# Reading a nanobody interface with a SCAN box domain-containing protein

The starting design is a 114-residue nanobody that rests all three of its binding loops (CDRs) on a mostly helical surface of a SCAN box domain-containing protein from *Mytilus coruscus*.

Target: MDMPKWMSELVEKGGSVTECLTLWNEIQATEREERAAARDLKRVEMEREICMRELEIKEKEIAAQQALGVAAPVTSKDQKYSKLPKFIEGQDLDVFLKSFEKLATLHKWAKSEWPVRIVPLLSGKALEAYSRLSDADGGNYDKIKDAILKRYELTAEAYWEKISVCYSGKRRVI

Starting nanobody: QVQLVESGGGLVQAGGSLRLSCAASGSISGIILMGWYRQAPGKQRELVAAILSAGIIFYADSVKGRFTLSRDNAKNTVYLQMNSLKPEDTAVYYCNVLKDIDYWGQGTQVTVSS

Backbone model:
């Protein structure tokens, strides 16, 4: 990747080549990381939307078949278009949980099976919340959901309290 | 880091059996899930069988009754006993361990000839 003109001029005027290259490399690495994170979030959001659209189409097909008295075919629960992507930080947690529950309901998974289906989709704070559950609670979807929501609620409450202190403290700081 | 050592793949005739094993080593405290995925050519990787630390076992519908997942907690090892194998089971089988992130084995080829 070409060095920017300002760096070339600084080096020509006697600036440290090593310091300029080090700074340039650090800036480039940070920009790559930010772009990669943004692409991942966009990709995951698009994949989730595609999955949910495919589920809506299938749901309409099942309803149409039932209205005509045709028995719905017994199909694989693991069809490609029904694969929900992994939850990553930055996504809306409520939307993810609702998407998973719709997926599970449409596939008619037994509720006892939901823990082993959702746990592979967790990461970050959601996975940490799961890991703190007892073995008994870790086998119960409602307990898993409550633990995840609680973890994110406490984060939101801590942020809200910081905002409230800032509003109260702005009169004193300024 | 978690290191995974897979074994047990190979070529087998339809109706035959294979036993896959996967041993986890390294920073193995706090493993949440261990299991197996598979990927056939031109298809997406799919979950075959998994066990949570809570002891709950999942099997894909396509393998229920034919495959058995078991775990040796002392060795942090899972085994996939694959019976009544069909040509449709032909795939690369990947061991998976979930702890803080997903860890993956290198994959072992399973080929079922008719």
């Amino acid at each position: 990747m070409d060095m920017p003109k300002w760096m070339s001029e600084l080096v020509e005027k006697g600036g440290s080549v090593t310091e300029c290259l080090t700074l340039w490399n650090e800036i480039q690495a940070t920009e790559r990381e930010e772009r990669a994170a943004a692409r991942d979030l966009k990709r995951v959001e698009m994949e989730r939307e595609i999955c949910m659209r495919e589920l809506e189409i299938k749901e309409k097909e099942i309803a149409a078949q039932q209205a005509l008295g045709v028995a719905a075919p017994v199909t694989s629960k693991d069809q490609k278009y029904s694969k929900l992507p992994k939850f990553i930080e930055g996504q809306d947690l409520d939307v993810f949980l609702k998407s998973f529950e719709k997926l599970a309901t449409l596939h008619k998974w037994a509720k006892s099976e939901w823990p082993v289906r959702i746990v592979p989709l967790l990461s970050g704070k959601a996975l940490e919340a799961y890991s703190r559950l007892s073995d008994a609670d870790g086998g119960n979807y409602d307990k898993i959901k409550d633990a995840i929501l609680k973890r994110y609620e406490l984060t939101a409450e801590a942020y809200w309290e910081k905002i409230s202190v800032c509003y109260s403290g702005k009169r004193r700081v300024i | 880091q978690v290191q995974l050592v897979e074994s047990g793949g190979g070529l087998v005739q339809a109706g035959g059996s294979l036993r896959l094993s996967c041993a986890a080593s390294g920073s193995i405290s706090g493993i949440i899930l261990m299991g197996w995925y598979r990927q056939a050519p031109g298809k997406q990787r799919e979950l075959v069988a998994a066990i949570l630390s809570a002891g709950i076992i999942f099997y894909a519908d396509s393998v229920k009754g034919r495959f058995t997942l078991s775990r040796d907690n002392a060795k942090n090892t899972v085994y996939l006993q694959m019976n009544s194998l069909k040509p449709e089971d032909t795939a690369v089988y990947y061991c998976n361990v979930l702890k803080d992130i997903d860890y993956w084995g290198q994959g072992t080829q399973v080929t079922v000839s008719s």

Every structure and every effect on binding described here comes from computation, not experiment. Residues are numbered sequentially along each chain, without an antibody numbering scheme.

The binder's Ile32, Leu33, Leu52 and Leu98 cover a largely hydrophobic target patch that includes Val116, Val119, Pro120 and Leu127. Binder Ala54, Ile56 and Phe58 extend the contact, Asp102 pairs with target Lys86, and framework Arg45 makes a backbone hydrogen bond to target Lys83. Each mutant is made from, and compared with, the template, meaning the best design so far.

## The hydrophobic patch and its rim

In CDR3, Leu98 lies against target Val119 and Leu127, while Lys99 only grazes Leu127. Which binds more strongly, Leu98Pro + Lys99Ser or the template?

Prediction: The template, by far. The mutant has no reliable bound position. Proline may both remove hydrophobic contact and distort the loop, though the two changes cannot be separated.

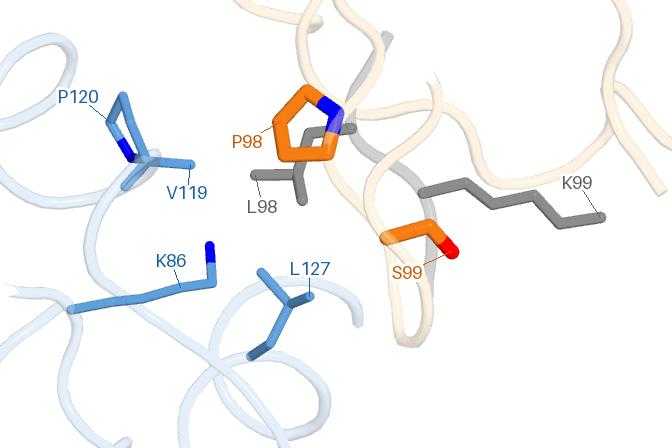
Leu98Pro + Lys99Ser overlaid on the template's pose, with old side chains gray, new ones orange, and target Lys86, Val119, Pro120 and Leu127 blue. Each close-up shows one of several predicted models, with close polar atoms joined by dashes; only those that persist from model to model count as bonds in the text.

In CDR1, Leu33 rests on target Pro120. Does Leu33Arg improve recognition of the target?

Prediction: No, recognition worsens greatly, and no convincing complex forms. A long, charged side chain probably suits this nonpolar spot poorly.

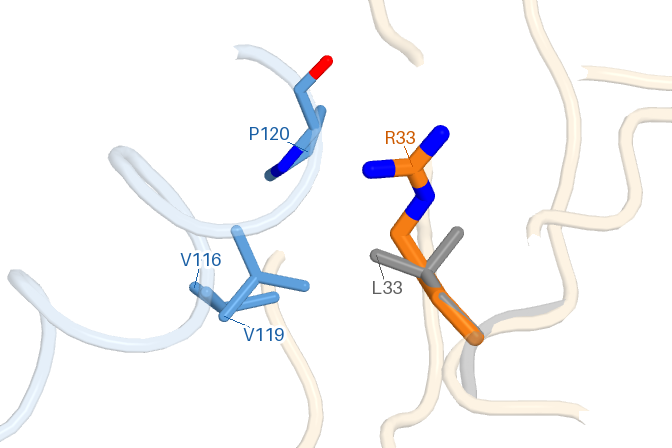
Leu33Arg overlaid on the template's pose, beside target Val116, Val119 and Pro120.

Leu33 touches target Pro120, and CDR2's Phe58 covers target Glu113, Val116 and Arg117. Would Leu33Ile + Phe58Leu bind better or worse than the template?

Prediction: Much worse, with no dependable placement. Both residues stay hydrophobic, which suggests that shape matters, but either change could be responsible.

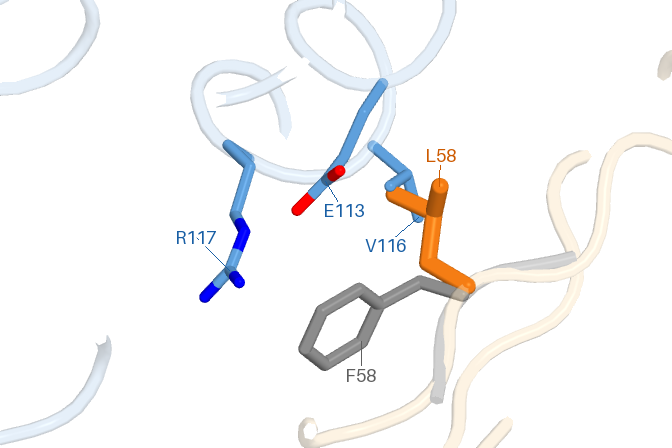
Phe58Leu overlaid on the template's pose, beside target Glu113, Val116 and Arg117.

Phe58Glu puts an acid in place of the ring that meets target Glu113, Val116 and Arg117. Is binding preserved, improved or reduced?

Prediction: Sharply reduced, leaving the new contacts uncertain. Glutamate could in principle pair with target Arg117, but repulsion from Glu113 or the cost of burying a charge against Val116 may outweigh that.

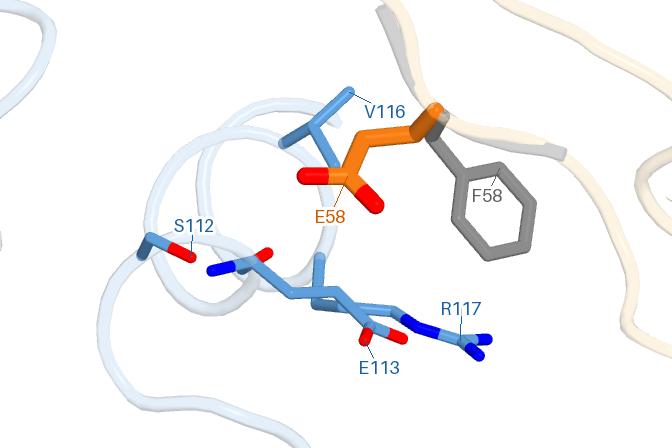
Phe58Glu overlaid on the template's pose, beside target Ser112, Glu113, Val116 and Arg117.

## The acidic residues of CDR3

Binder Asp102 forms a salt bridge with Lys86 in a target loop. If we swap in Asp102Glu, does the binder hold on any differently?

Prediction: Yes, it loses much of its hold and cannot be placed with confidence. The charge is unchanged, so the extra methylene group may spoil the geometry of the pairing.

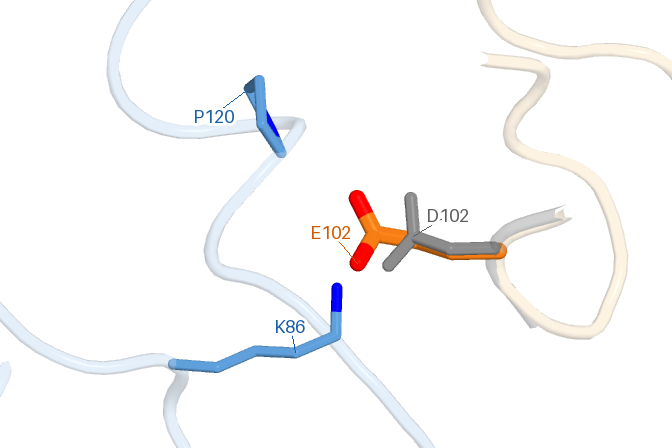
Asp102Glu overlaid on the template's pose, beside target Lys86 and Pro120.

Asp100 brushes target Leu127, near the bridge from Asp102 to target Lys86. Does Asp100Leu + Asp102Ser improve recognition?

Prediction: No, recognition is far poorer, with no trustworthy bound arrangement. Losing the salt bridge is a plausible cause, although Leu100 may contribute.

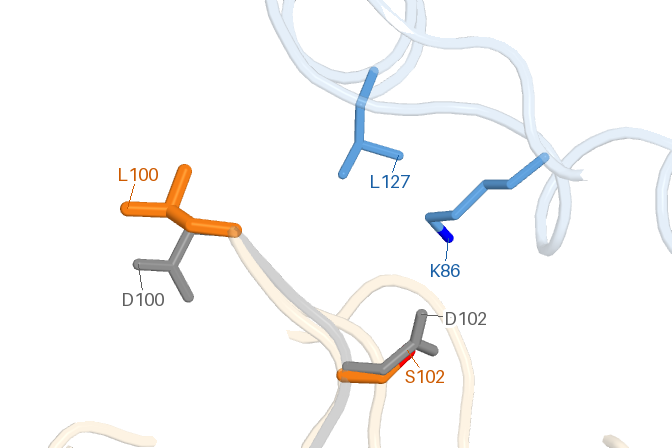
Asp100Leu + Asp102Ser overlaid on the template's pose, beside target Lys86 and Leu127.

## The loops across the helical surface

CDR2's Ala54 sits against target Asp135, and Asp100 lightly touches target Leu127. Would Ala54His + Asp100Val bind better or worse than the template?

Prediction: Far worse, and its position on the target is unresolved. Histidine may be too bulky here, or the loss of Asp100 may unsettle CDR3.

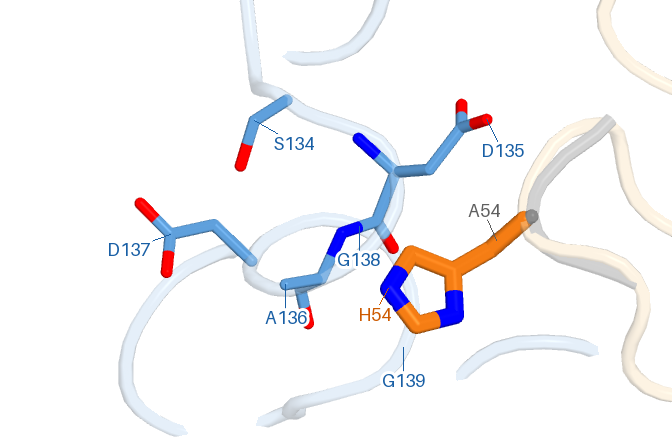
Ala54His overlaid on the template's pose, beside target Ser134 through Gly139.

Ala50 scarcely reaches target Val116, and Lys99 scarcely reaches target Leu127. Rank Ala50Ile + Lys99Arg against the template: which binds more strongly?

Prediction: The mutant appears stronger and becomes the template. Ile50 presses against target Val116 and Pro120, while Arg99 still only grazes Leu127. Filling a hydrophobic gap at position 50 is the likelier explanation, but neither change is tested alone.

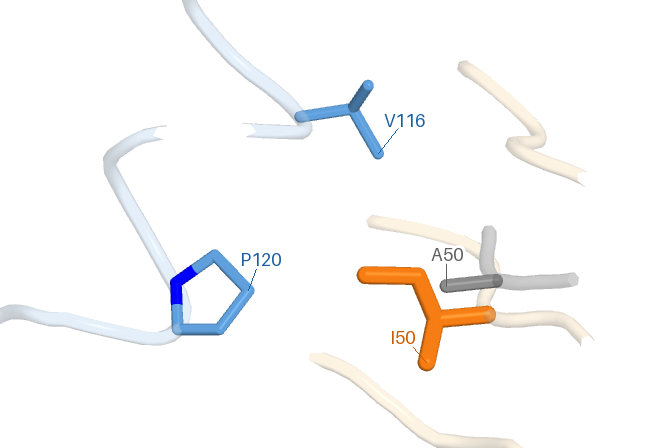
Ala50Ile beside target Val116 and Pro120.

In this template, Leu33 contacts target Pro120 and Leu98 contacts target Leu127. Is binding preserved, improved or reduced following Leu33Ile + Leu98Phe?

Prediction: Greatly reduced, with no credible docking. Isoleucine branches closer to the backbone and phenylalanine is larger, so either might disturb a close fit. Leu33Ile now features in two heavy losses, each time with a partner.

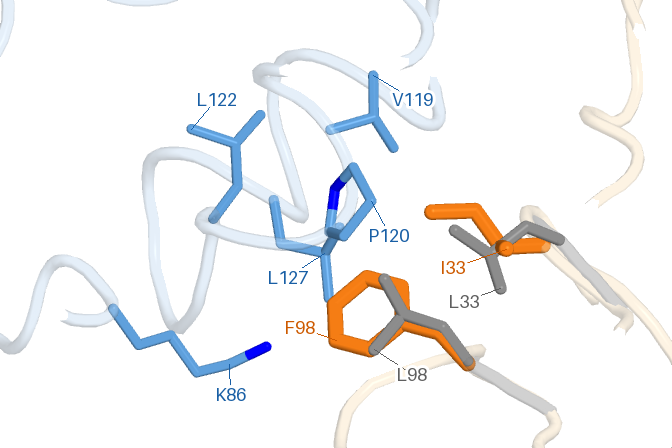
Leu33Ile + Leu98Phe overlaid on the template's pose, beside target Lys86, Val119, Pro120, Leu122 and Leu127.

Ile56 lies over target Gly139. If we swap in Ile56Gly, does the binder hold on any differently?

Prediction: Yes, its hold is much weaker and its placement unreliable. Removing the side chain probably sacrifices packing and may make CDR2 too flexible.

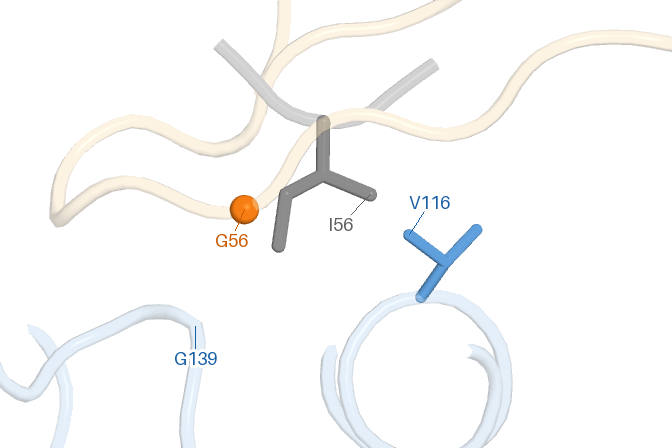
Ile56Gly beside target Val116 and Gly139.

Ala54 meets target Asp135, and Asp102 pairs with target Lys86. Which binds more strongly, Ala54Gly + Asp102Tyr or the template?

Prediction: The template, by a wide margin. The mutant yields no well-defined complex. Bulky, neutral tyrosine cannot keep the salt bridge, which may explain the loss, though this pair does not isolate it.

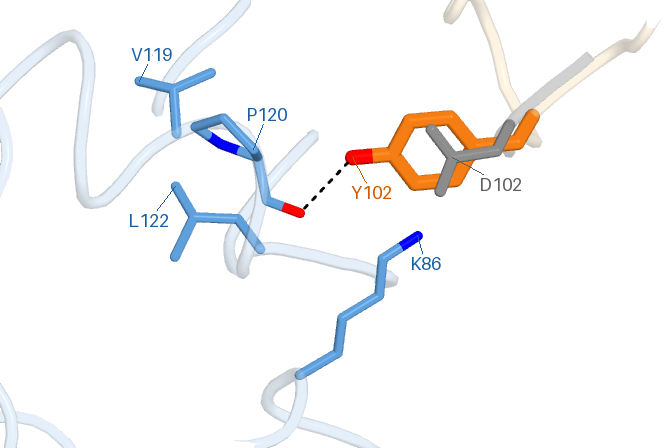
Asp102Tyr beside target Lys86, Val119, Pro120 and Leu122.

CDR1's Ile32 nestles against target Leu127, Tyr130 and Ser131, while Ala54 meets target Asp135. Does Ile32Leu + Ala54Gly improve recognition?

Prediction: Yes, recognition improves, and both changes enter the template. Leu32 keeps the same partners, and Gly54 now only skims target Asp135. Leucine may fit more comfortably, or glycine may let CDR2 settle; the contacts do not say which. The result also points to Asp102Tyr as the likelier problem in the previous mutant.

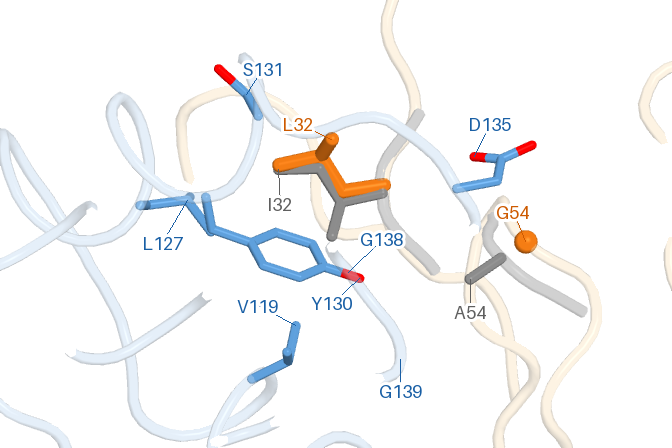
Ile32Leu + Ala54Gly beside target residues including Leu127, Tyr130, Ser131 and Asp135.

## Along CDR2

Phe58 now rests on target Val116 and Arg117. Would Phe58Asn bind better or worse than the template?

Prediction: Better, and the change is carried forward. Asn58 touches the same residues, so an aromatic ring appears unnecessary. A neutral amide may suit this partly polar rim where glutamate's charge does not, although those mutants come from different templates. Binder Lys64 also comes close to target Arg117, a meeting of like charges that does not explain the gain.

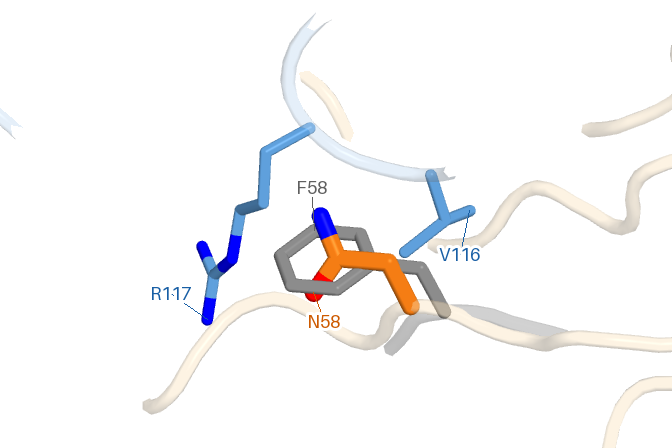
Phe58Asn beside target Val116 and Arg117.

Leu52 sits on target Pro115, Val116 and Val119. Is binding preserved, improved or reduced following Leu52Ile?

Prediction: Preserved at about the same level, so the template keeps Leu52. Ile52 reaches the same partners, suggesting that this spot accepts either hydrophobic shape.

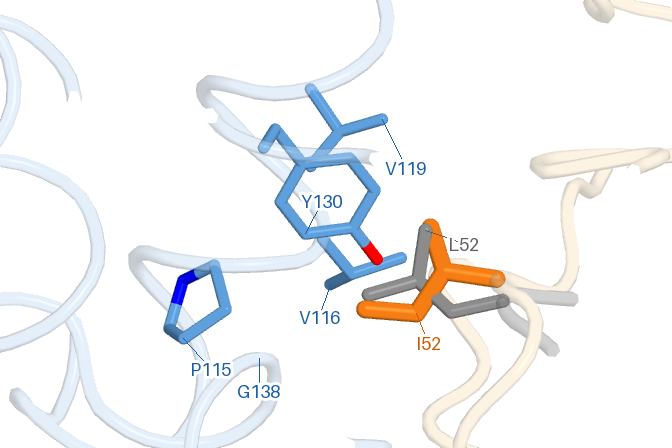
Leu52Ile beside target Pro115, Val116, Val119, Tyr130 and Gly138.

Gly54 makes only glancing contact with target Asp135. If we swap in Gly54Lys, does the binder hold on any differently?

Prediction: Yes, it holds on less well. Lys54 reaches target Tyr130, Leu133, Asp135 and Gly138, but binder Ser53 loses its hydrogen bond to Asp135, and binder Lys64 is no longer close to target Arg117. Making room for lysine probably shifts the loop, costing more than the added contacts return.

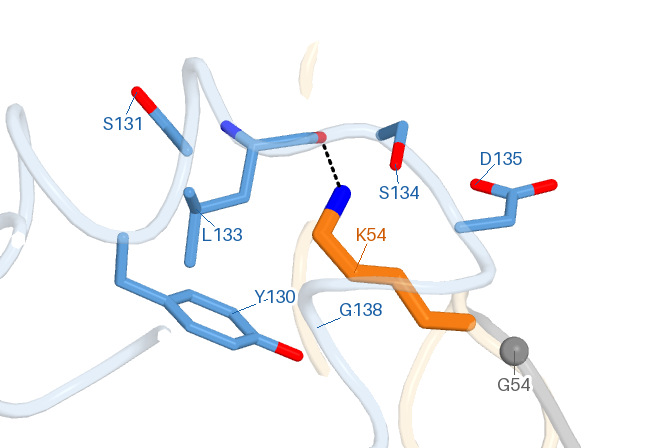
Gly54Lys beside target residues including Tyr130, Leu133, Asp135 and Gly138.

Gly54Leu puts a branched hydrophobic side chain where glycine skims target Asp135. Which binds more strongly, this mutant or the template?

Prediction: The template, by a long way. No secure binding position emerges for the mutant. Leucine probably crowds this polar stretch of the target and is less able than lysine to bend aside.

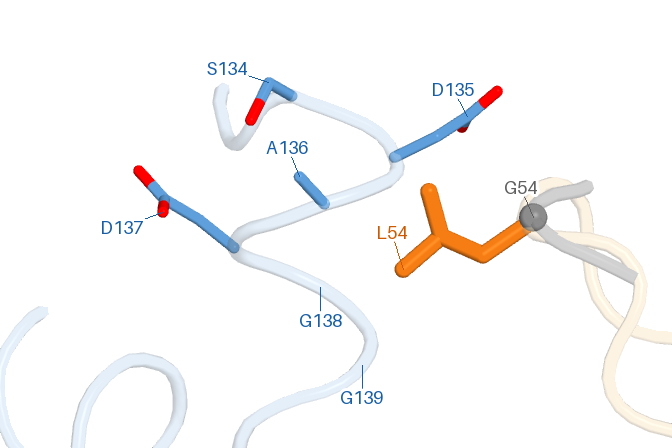
Gly54Leu overlaid on the template's pose, beside target Ser134 through Gly139.

## The whole interface

The best design carries Ile32Leu + Ala50Ile + Ala54Gly + Phe58Asn + Lys99Arg. It is predicted to bind far better than the starting nanobody, with a confidently modelled interface.

Final nanobody: QVQLVESGGGLVQAGGSLRLSCAASGSISGILLMGWYRQAPGKQRELVAIILSGGIINYADSVKGRFTLSRDNAKNTVYLQMNSLKPEDTAVYYCNVLRDIDYWGQGTQVTVSS

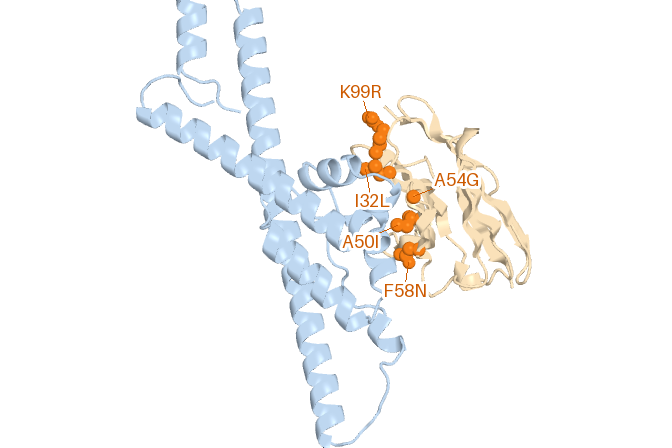
The final complex, with the target pale blue, the binder pale orange and the side chains that differ from the start as orange spheres.

The predictions favor closely fitted aliphatic side chains over the target's helical patch. Binder Leu33, Ile50 and Leu52 cover target Pro115, Val116, Val119 and Pro120; binder Leu32 and Leu98 meet around target Leu127; and binder Ile56 spans target Val116 and Gly139. Isoleucine serves about as well at position 52.

Around that core, they favor Asp102 for the salt bridge to target Lys86, neutral Asn58 beside target Arg117, and a very small residue at 54, next to the hydrogen bond from Ser53 to target Asp135.

They argue against arginine at 33, glutamate at 58 or 102, glycine at 56 and bulk at 54. Isoleucine at 33, proline or phenylalanine at 98, hydrophobic residues at 100 and neutral ones at 102 also look risky, though that evidence comes only from paired changes.